Student: The target is a DUF1828 domain-containing protein from the Bacteroidota/Chlorobiota group, possibly just one domain of it: MKSKASWVELYRNKKGVIYQCENTHKFIVEFGGTTTFFTFQQFKDFGRVIAQINLNVMLERIERAFDVEIIYLPQNDQIYQLEVCEVYYLKDLLAGAKAFLELNSLLHELAISAFETENCSIA

The starting nanobody, numbered sequentially along its chain, is: QVQLQESGGGLVQAGGSLRLSCAASGSSLIRLNMGWYRQAPGKEREQVAGILINGRTGYADSVKGRFTISRDNDTVYLQMNSLKPEDTAVYYCAAKYYDVSRGGRRYDYWGQGTQVTVSS

In silico complex, binder last:
């Protein structure tokens, strides 16, 4: 992990890390060797899509172990190709970042209302 | 607009071979999660093969060892060998993905299908 002077780490797990830039307030997601920069609205929309992916449905495709979810981010010119394990860790990463933001932002809690309940990352 | 077009279907004797093609236009996303599906009359559509961008492939048990999926640029192929009457169906290629822009909708793109008929 190299120095990123204006980036505050929100949450990290085995597969990635999420930062927020102090200067621009943009979110930075490093996951699976990919780095994606999000505005607040883009980050909120990304989190919503990842949260709605049903892991049980993916696991029921066990004979088709190569089935993946393709997540297209046209405004970021990015494509995520996610296997079940990657979806699991990405859900965890986003949930952890949301919990960190909620703990550190009493006055701005309403502006971050798209994030659900505070949960510790105990995968 | 994303478009998929199948070709290569037809009538073949049991034990014979056919090669299906699926030409993709409009978006390179189609190549990332392409698959072949089939639907026999009165049955649900089922996936028979899939191919990932890294070249990994997967097959339904009913076709393993007989069918081979491959890709060349914007075209995905299904080589079907040792065909059986049970393989008679309309074969479709498809691409499926989520688009985070506009509310995170799931998109399923399908070709129009190509008929494969295997006679005994």
């Amino acid at each position: 992990m190299k120095s990123k002077a204006s980036w505050v780490e929100l949450y990290r797990n085995k597969k990635g890390v999420i930062y927020q830039c102090e200067n621009t307030h943009k979110f930075i997601v490093e996951f699976g060797g990919t780095t994606t920069f999000f505005t607040f609205q883009q980050f909120k929309d990304f989190g919503r899509v990842i949260a709605q992916i049903n892991l049980n449905v993916m696991l029921e495709r066990i004979e088709r172990a190569f089935d993946v979810e393709i997540i297209y981010l046209p405004q970021n010119d990015q494509i995520y190709q996610l296997e079940v394990c990657e979806v699991y860790y990405l859900k965890d990463l986003l949930a952890g970042a949301k919990a960190f933001l909620e703990l550190n932002s009493l006055l701005h809690e309403l502006a971050i209302s798209a994030f659900e309940t505070e949960n510790c990352s105990i995968a | 607009q994303v478009q998929l077009q199948e070709s290569g279907g037809g009538l073949v004797q049991a034990g014979g071979s056919l090669r299906l093609s699926c030409a993709a236009s409009g978006s390179s996303l189609i190549r990332l999660n392409m698959g072949w599906y089939r639907q026999a009359p009165g049955k649900e559509r089922e996936q028979v093969a899939g191919i990932l961008i890294n070249g990994r492939t997967g097959y339904a048990d009913s076709v393993k060892g007989r069918f081979t999926i491959s890709r060349d640029n914007d075209t995905v192929y299904l080589q079907m060998n040792s065909l059986k009457p049970e393989d008679t169906a309309v074969y479709y290629c498809a691409a499926k993905y989520y688009d985070v822009s506009r509310g995170g909708r799931r998109y399923d793109y399908w070709g129009q299908g190509t008929q494969v008929t295997v006679s005994s």

Tutor: All structures and binding effects here are computational predictions, with no experimental measurements behind them.

Student: Does V100F, in the binder's CDR3, make the association less stable?

Tutor: Yes, it is predicted to be less stable. Val100 nestles against the target's Asp45, Phe46, Val49 and Leu73, while its backbone hydrogen-bonds to that of target Tyr72. With phenylalanine, no reliable binding arrangement emerges. The ring is probably too large for this niche.

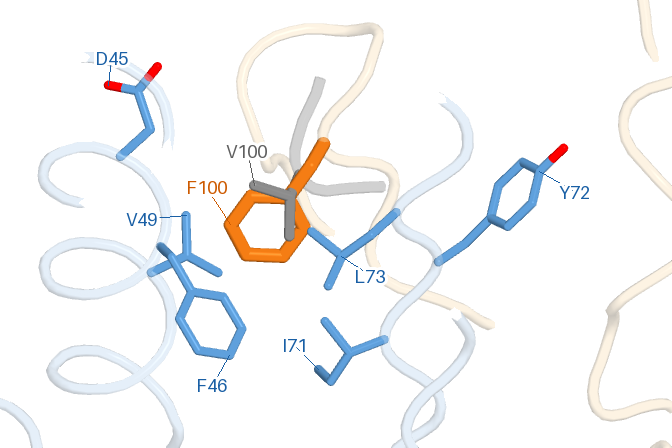
V100F near target Asp45, Phe46, Val49 and Leu73, with the old side chain gray, the new one orange and target residues blue. Each close-up shows one of several predicted models, with close polar atoms joined by dashes; a bond that most other predictions lack is treated as absent in the text.

Student: Is V100R enhancing, neutral or detrimental for affinity?

Tutor: Strongly detrimental, by prediction. Valine's snug contacts give way to an uncertain placement of the binder. Even with the target's acidic Asp45 nearby, a long, charged side chain seems ill suited to this mostly nonpolar spot.

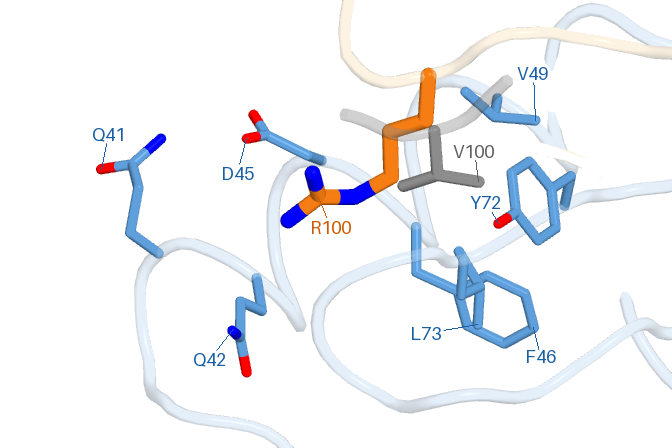
V100R with target Asp45, Phe46, Val49 and Leu73.

Student: Quick check on Y97N, also in CDR3: gain, loss or wash?

Tutor: A predicted loss. Tyr97 lies against Ile70 and Tyr72 on a target strand, and with asparagine the complex cannot be modelled reliably. A small amide likely cannot cover that hydrophobic surface as a ring does.

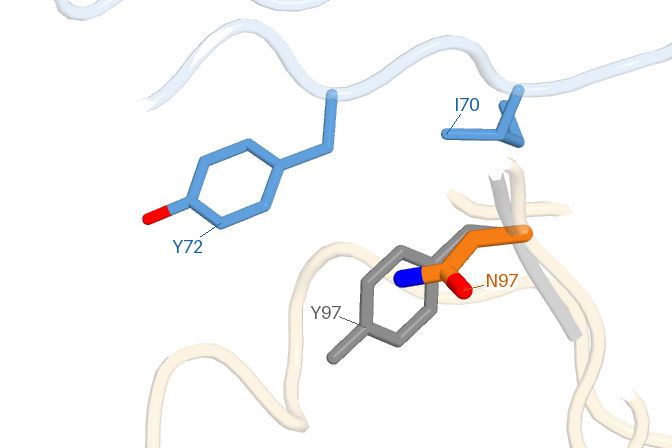
Y97N with target Ile70 and Tyr72.

Student: Is the N33Y variant, changed in CDR1, a stronger or weaker binder than the baseline?

Tutor: Stronger, as modelled. Asn33 touches target Ile70 and hydrogen-bonds to the backbone of target Val68. Tyrosine gives up that bond but reaches both Ile70 and the target's Phe66. The binder's framework Gln47 also gains contact with target Ala65 and a hydrogen bond to Phe66's backbone, though binder Tyr98 loses touch with target Glu69. Better coverage of the Phe66 loop may explain the gain. N33Y joins the baseline.

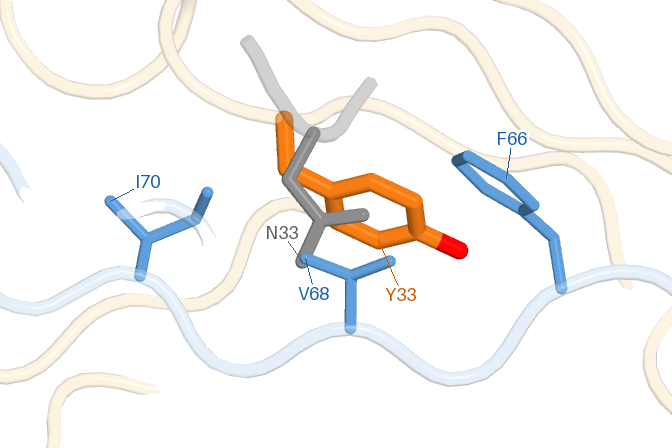
N33Y with target Phe66, Val68 and Ile70.

Student: Do Y33R and S101K together destabilize the association?

Tutor: Yes, severely, in the prediction. The baseline has Tyr33 against target Phe66 and Ile70, and CDR3's Ser101 against target Pro74; the double mutant finds no convincing fit. Both mutations bring positive charge to nonpolar partners, but neither can be blamed individually.

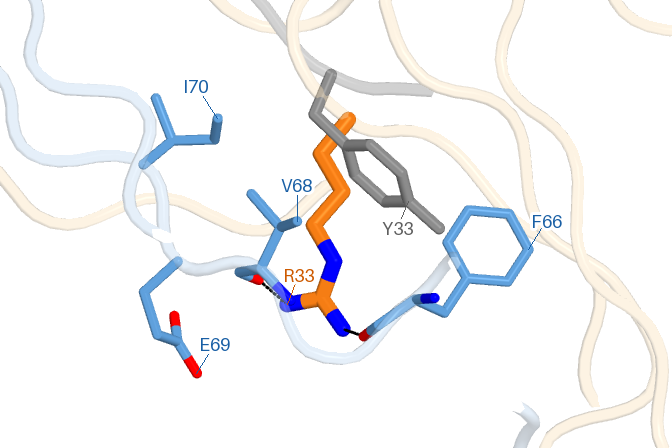
Y33R with target Phe66, Val68, Glu69 and Ile70.

Student: How would you classify G58Y, in CDR2: enhancing, neutral or detrimental?

Tutor: Detrimental to predicted affinity. Gly58 only grazes target Ala65 and Phe66, and tyrosine merely brushes Phe66. The binder shifts, and its Gln47 loses both the Ala65 contact and the bond to Phe66's backbone. In this setting, the ring seems to displace more than it adds.

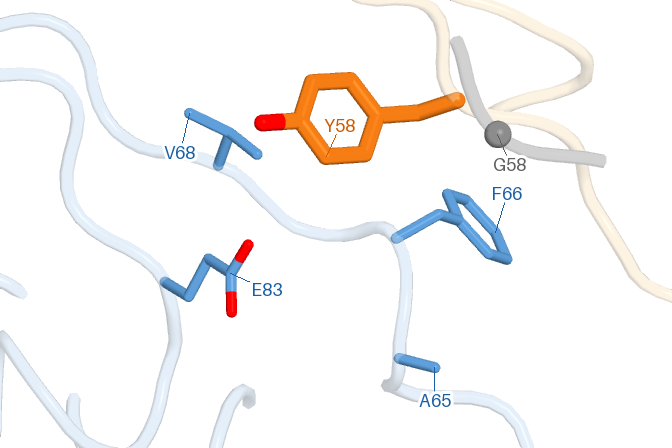
G58Y with target Ala65, Phe66, Val68 and Glu83.

Student: And V100K: gain, loss or wash?

Tutor: A large predicted loss. Lysine yields no dependable arrangement to replace valine's fit against target Phe46, Val49 and Leu73. All three replacements are longer than valine, and the charged ones fare worst, suggesting that this site wants something compact and nonpolar.

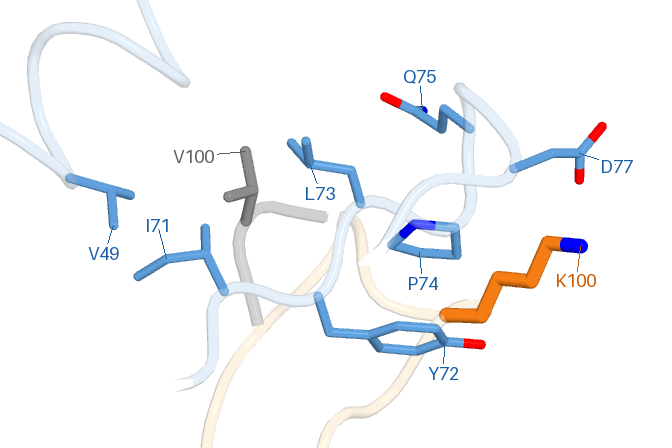
V100K, laid onto the earlier design's pose, with target Val49, Tyr72 and Leu73.

Student: Does Y98F, in CDR3, make a stronger binder or a weaker one?

Tutor: A weaker one, computationally. Like tyrosine, phenylalanine contacts the target's Val49, Gln52, Ile53 and Ile71 and keeps the backbone hydrogen bonds to Ile70 and Tyr72. Binder Leu52 even gains contact with target Gln81. The contacts don't explain the decline, though the missing hydroxyl might matter.

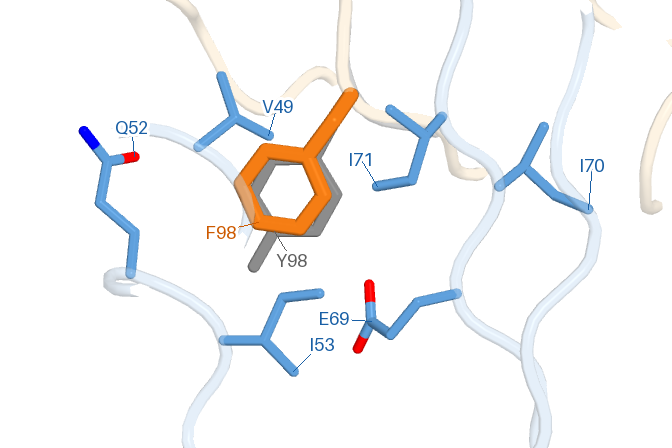
Y98F with target Val49, Gln52, Ile53 and Ile71.

Student: Does combining M34S, in CDR1, with G58Y make the association less stable?

Tutor: No, it is predicted to become far more stable. Met34 has no persistent target contact, and serine just skims target Ile70. Unlike glycine, Tyr58 now rests on target Phe66 and hydrogen-bonds to target Glu83. The binder's Arg31, Leu32 and Leu52 gain contact with target Ile79, Tyr72 and Gln81, respectively. Meanwhile, Leu32 and Tyr33 leave Ile70, and Leu52 leaves Phe66.

Since G58Y alone hurts the same baseline, serine perhaps lets the loops resettle so that the ring fits. Without a design carrying M34S alone, we cannot tell whether Tyr58 is needed. Both mutations enter the baseline.

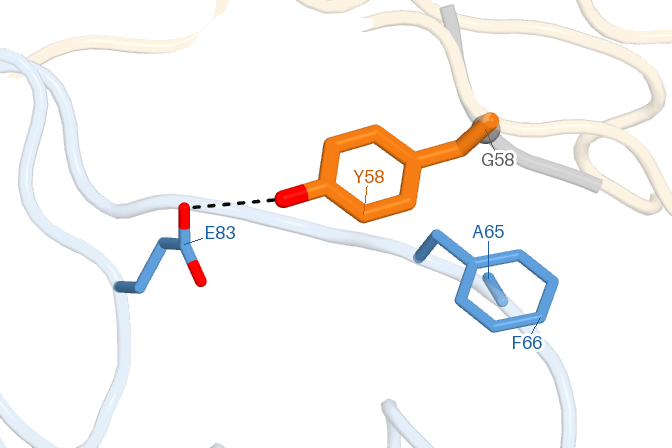
G58Y with target Ala65, Phe66 and Glu83.

Student: Is L29I, in CDR1, enhancing, neutral or detrimental?

Tutor: Markedly detrimental to computed affinity. Leu29 makes only glancing contact with target Tyr72, and isoleucine makes no lasting contact. Binder Tyr58 also loses its bond to target Glu83. So small a local change hardly explains the drop; branching nearer the backbone may reshape the loop.

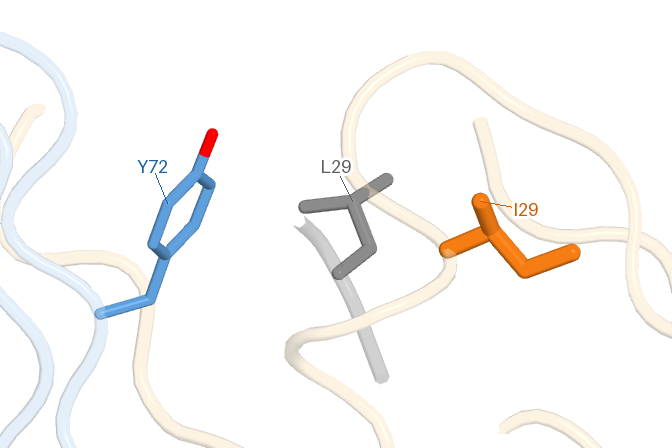
L29I with target Tyr72.

Student: What about the binder's I53Y, in CDR2: gain, loss or wash?

Tutor: A large loss, as predicted. Binder Ile53 sits against target Ile79 and Gln81, with a backbone hydrogen bond to Gln81. Tyrosine touches both but loses the bond, and binder Arg31 comes away from Ile79. The bulky ring plausibly holds the loop off this strand.

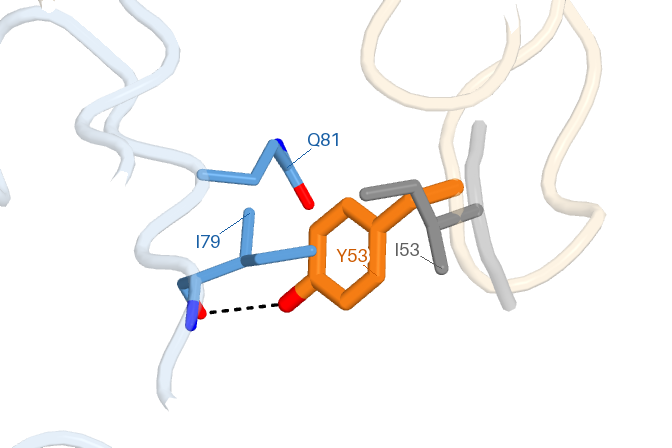
I53Y with target Ile79 and Gln81, the old binder laid onto the new pose.

Student: Is the Y98H variant stronger or weaker than the baseline?

Tutor: Neither; it is expected to bind about equally. Histidine loses tyrosine's contacts with target Val49 and Ile53, but keeps Ile71 and the backbone bonds, and adds a hydrogen bond to target Glu69. That may offset the lost packing. Together with Y98F, this hints that a ring with a polar group suits the position. The baseline keeps tyrosine.

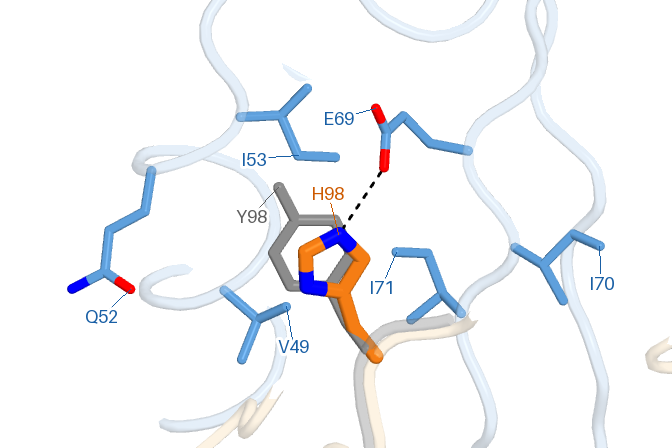
Y98H with target Val49, Ile53, Glu69 and Ile71.

Student: Does L32I, in CDR1, make the association less stable?

Tutor: Yes, much less stable in the model. Leu32 spans target Tyr72 and Ile79, whereas isoleucine reaches only Tyr72. Binder Tyr33 regains target Ile70, but binder Arg31 loses Ile79 and Tyr58 loses its bond to target Glu83. The two side chains are isomers, so shape is the likely issue.

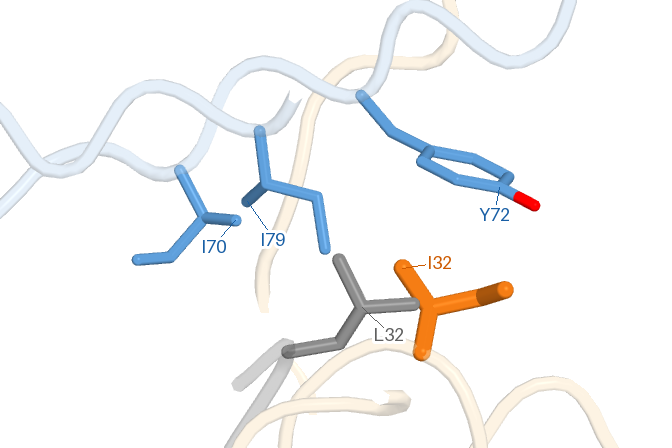
L32I with target Ile70, Tyr72 and Ile79.

Student: Would you call Y97Q enhancing, neutral or detrimental?

Tutor: Strongly detrimental, by prediction. Without the ring on target Ile70 and Tyr72, the binder has no well-defined placement. Glutamine is longer than asparagine, yet both amides fall short, which points to a need for broad hydrophobic contact.

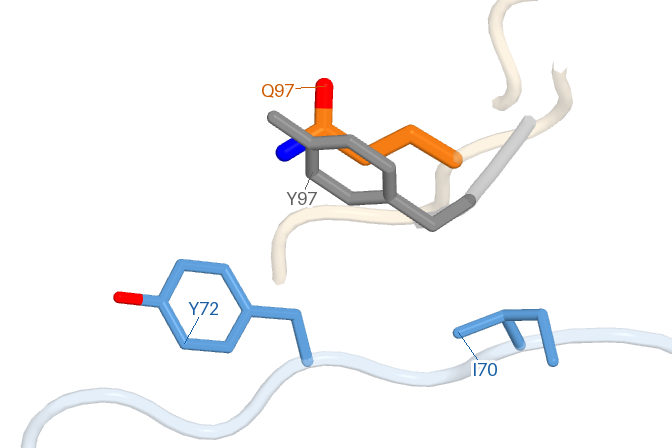
Y97Q with target Ile70 and Tyr72.

Student: Gain, loss or wash for D99W, in CDR3?

Tutor: A large computed loss. Asp99 lightly touches target Tyr72 and Pro74, and tryptophan leaves the binding arrangement unresolved. Those faint contacts don't explain it, but the binder's flanking Tyr98 and Val100 both pair with the target's backbone, and a bulky ring might disturb them.

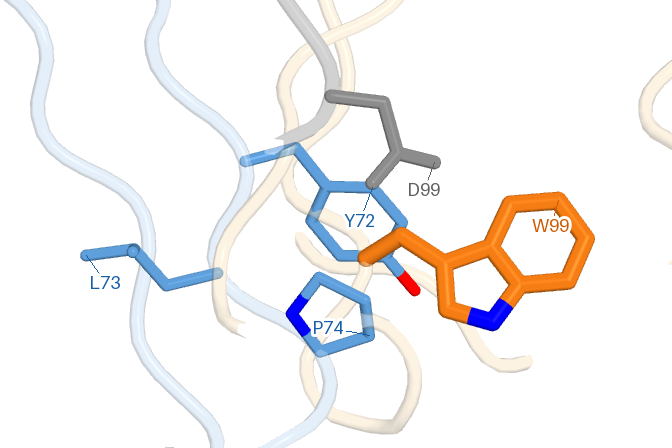
D99W, laid onto the earlier design's pose, with target Tyr72, Leu73 and Pro74.

Student: Does I53D give a stronger binder or a weaker one?

Tutor: A stronger one, according to the prediction. Aspartate gives up isoleucine's contact with target Ile79, but stays against target Gln81, keeps the backbone bond and adds a side-chain hydrogen bond to it. Binder Leu52 and Arg56 also settle against target Glu83. A short acceptor seems to complement Gln81's amide without tyrosine's bulk. I53D joins the baseline.

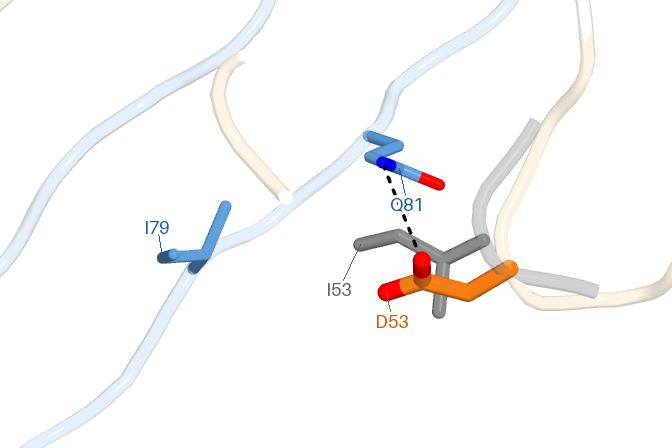
I53D with target Ile79 and Gln81.

Student: Does L32T destabilize the association?

Tutor: Yes, sharply, as modelled. Threonine keeps neither of leucine's contacts with target Tyr72 and Ile79. Binder Arg31 trades its backbone bond to target Gln81 for a salt bridge with target Asp77, and binder Leu52 leaves target Val68 and Glu83. New contacts from binder Tyr33 to target Ile70 and Asp53 to Ile79 don't compensate. As with isoleucine, leucine's reach appears to be missed.

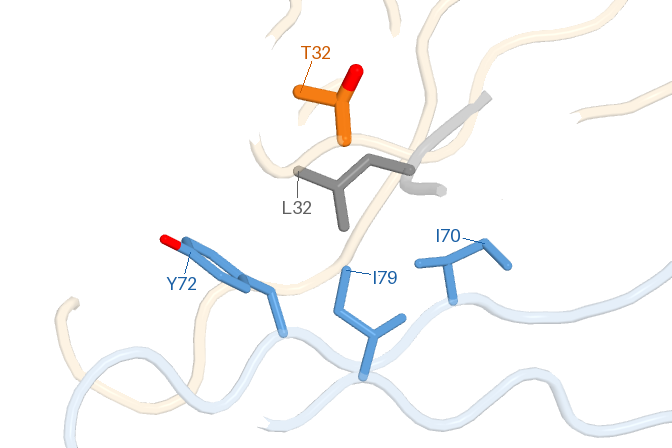
L32T with target Ile70, Tyr72 and Ile79.

Student: Which design comes out best overall?

Tutor: The one carrying N33Y, M34S, I53D and G58Y, predicted to bind far better than the start, with a confidently modelled interface: QVQLQESGGGLVQAGGSLRLSCAASGSSLIRLYSGWYRQAPGKEREQVAGILDNGRTYYADSVKGRFTISRDNDTVYLQMNSLKPEDTAVYYCAAKYYDVSRGGRRYDYWGQGTQVTVSS

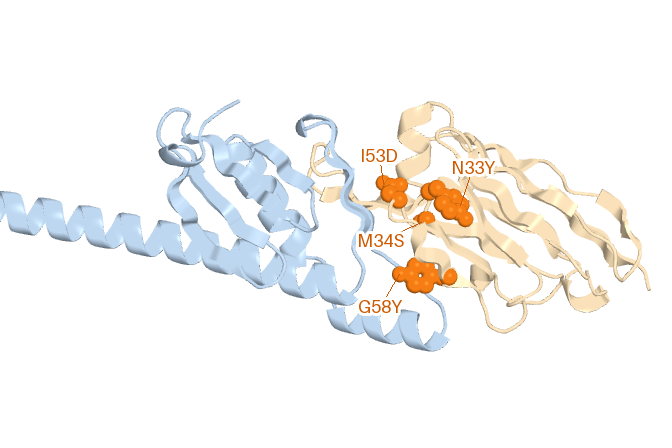
The final complex, with the target pale blue, the binder pale orange and side chains that differ from the start as orange spheres.

Student: So what does this target want from a binder?

Tutor: The predictions favor a CDR3 that pairs backbone to backbone with target Ile70 and Tyr72. On the binder, that goes with an aromatic ring at 97, tyrosine or histidine at 98, and compact valine at 100, facing target Phe46, Val49 and Leu73.

In CDR1, they favor leucine at 29 and at 32, the latter bridging target Tyr72 and Ile79. Tyrosine beats asparagine at 33, although its direct contacts fade in later designs. In CDR2, they favor a short hydrogen-bonding residue at 53 for target Gln81. Tyrosine at 58, against target Phe66, is favored only alongside serine at 34. The final model also has salt bridges from binder Arg56 to target Glu83 and binder Arg106 to target Glu69, though no mutation tests them.

The predictions argue against long or charged side chains at 100, amides at 97, phenylalanine at 98, large rings at 53 or 99, and the beta-branched replacements tried at 29 and 32.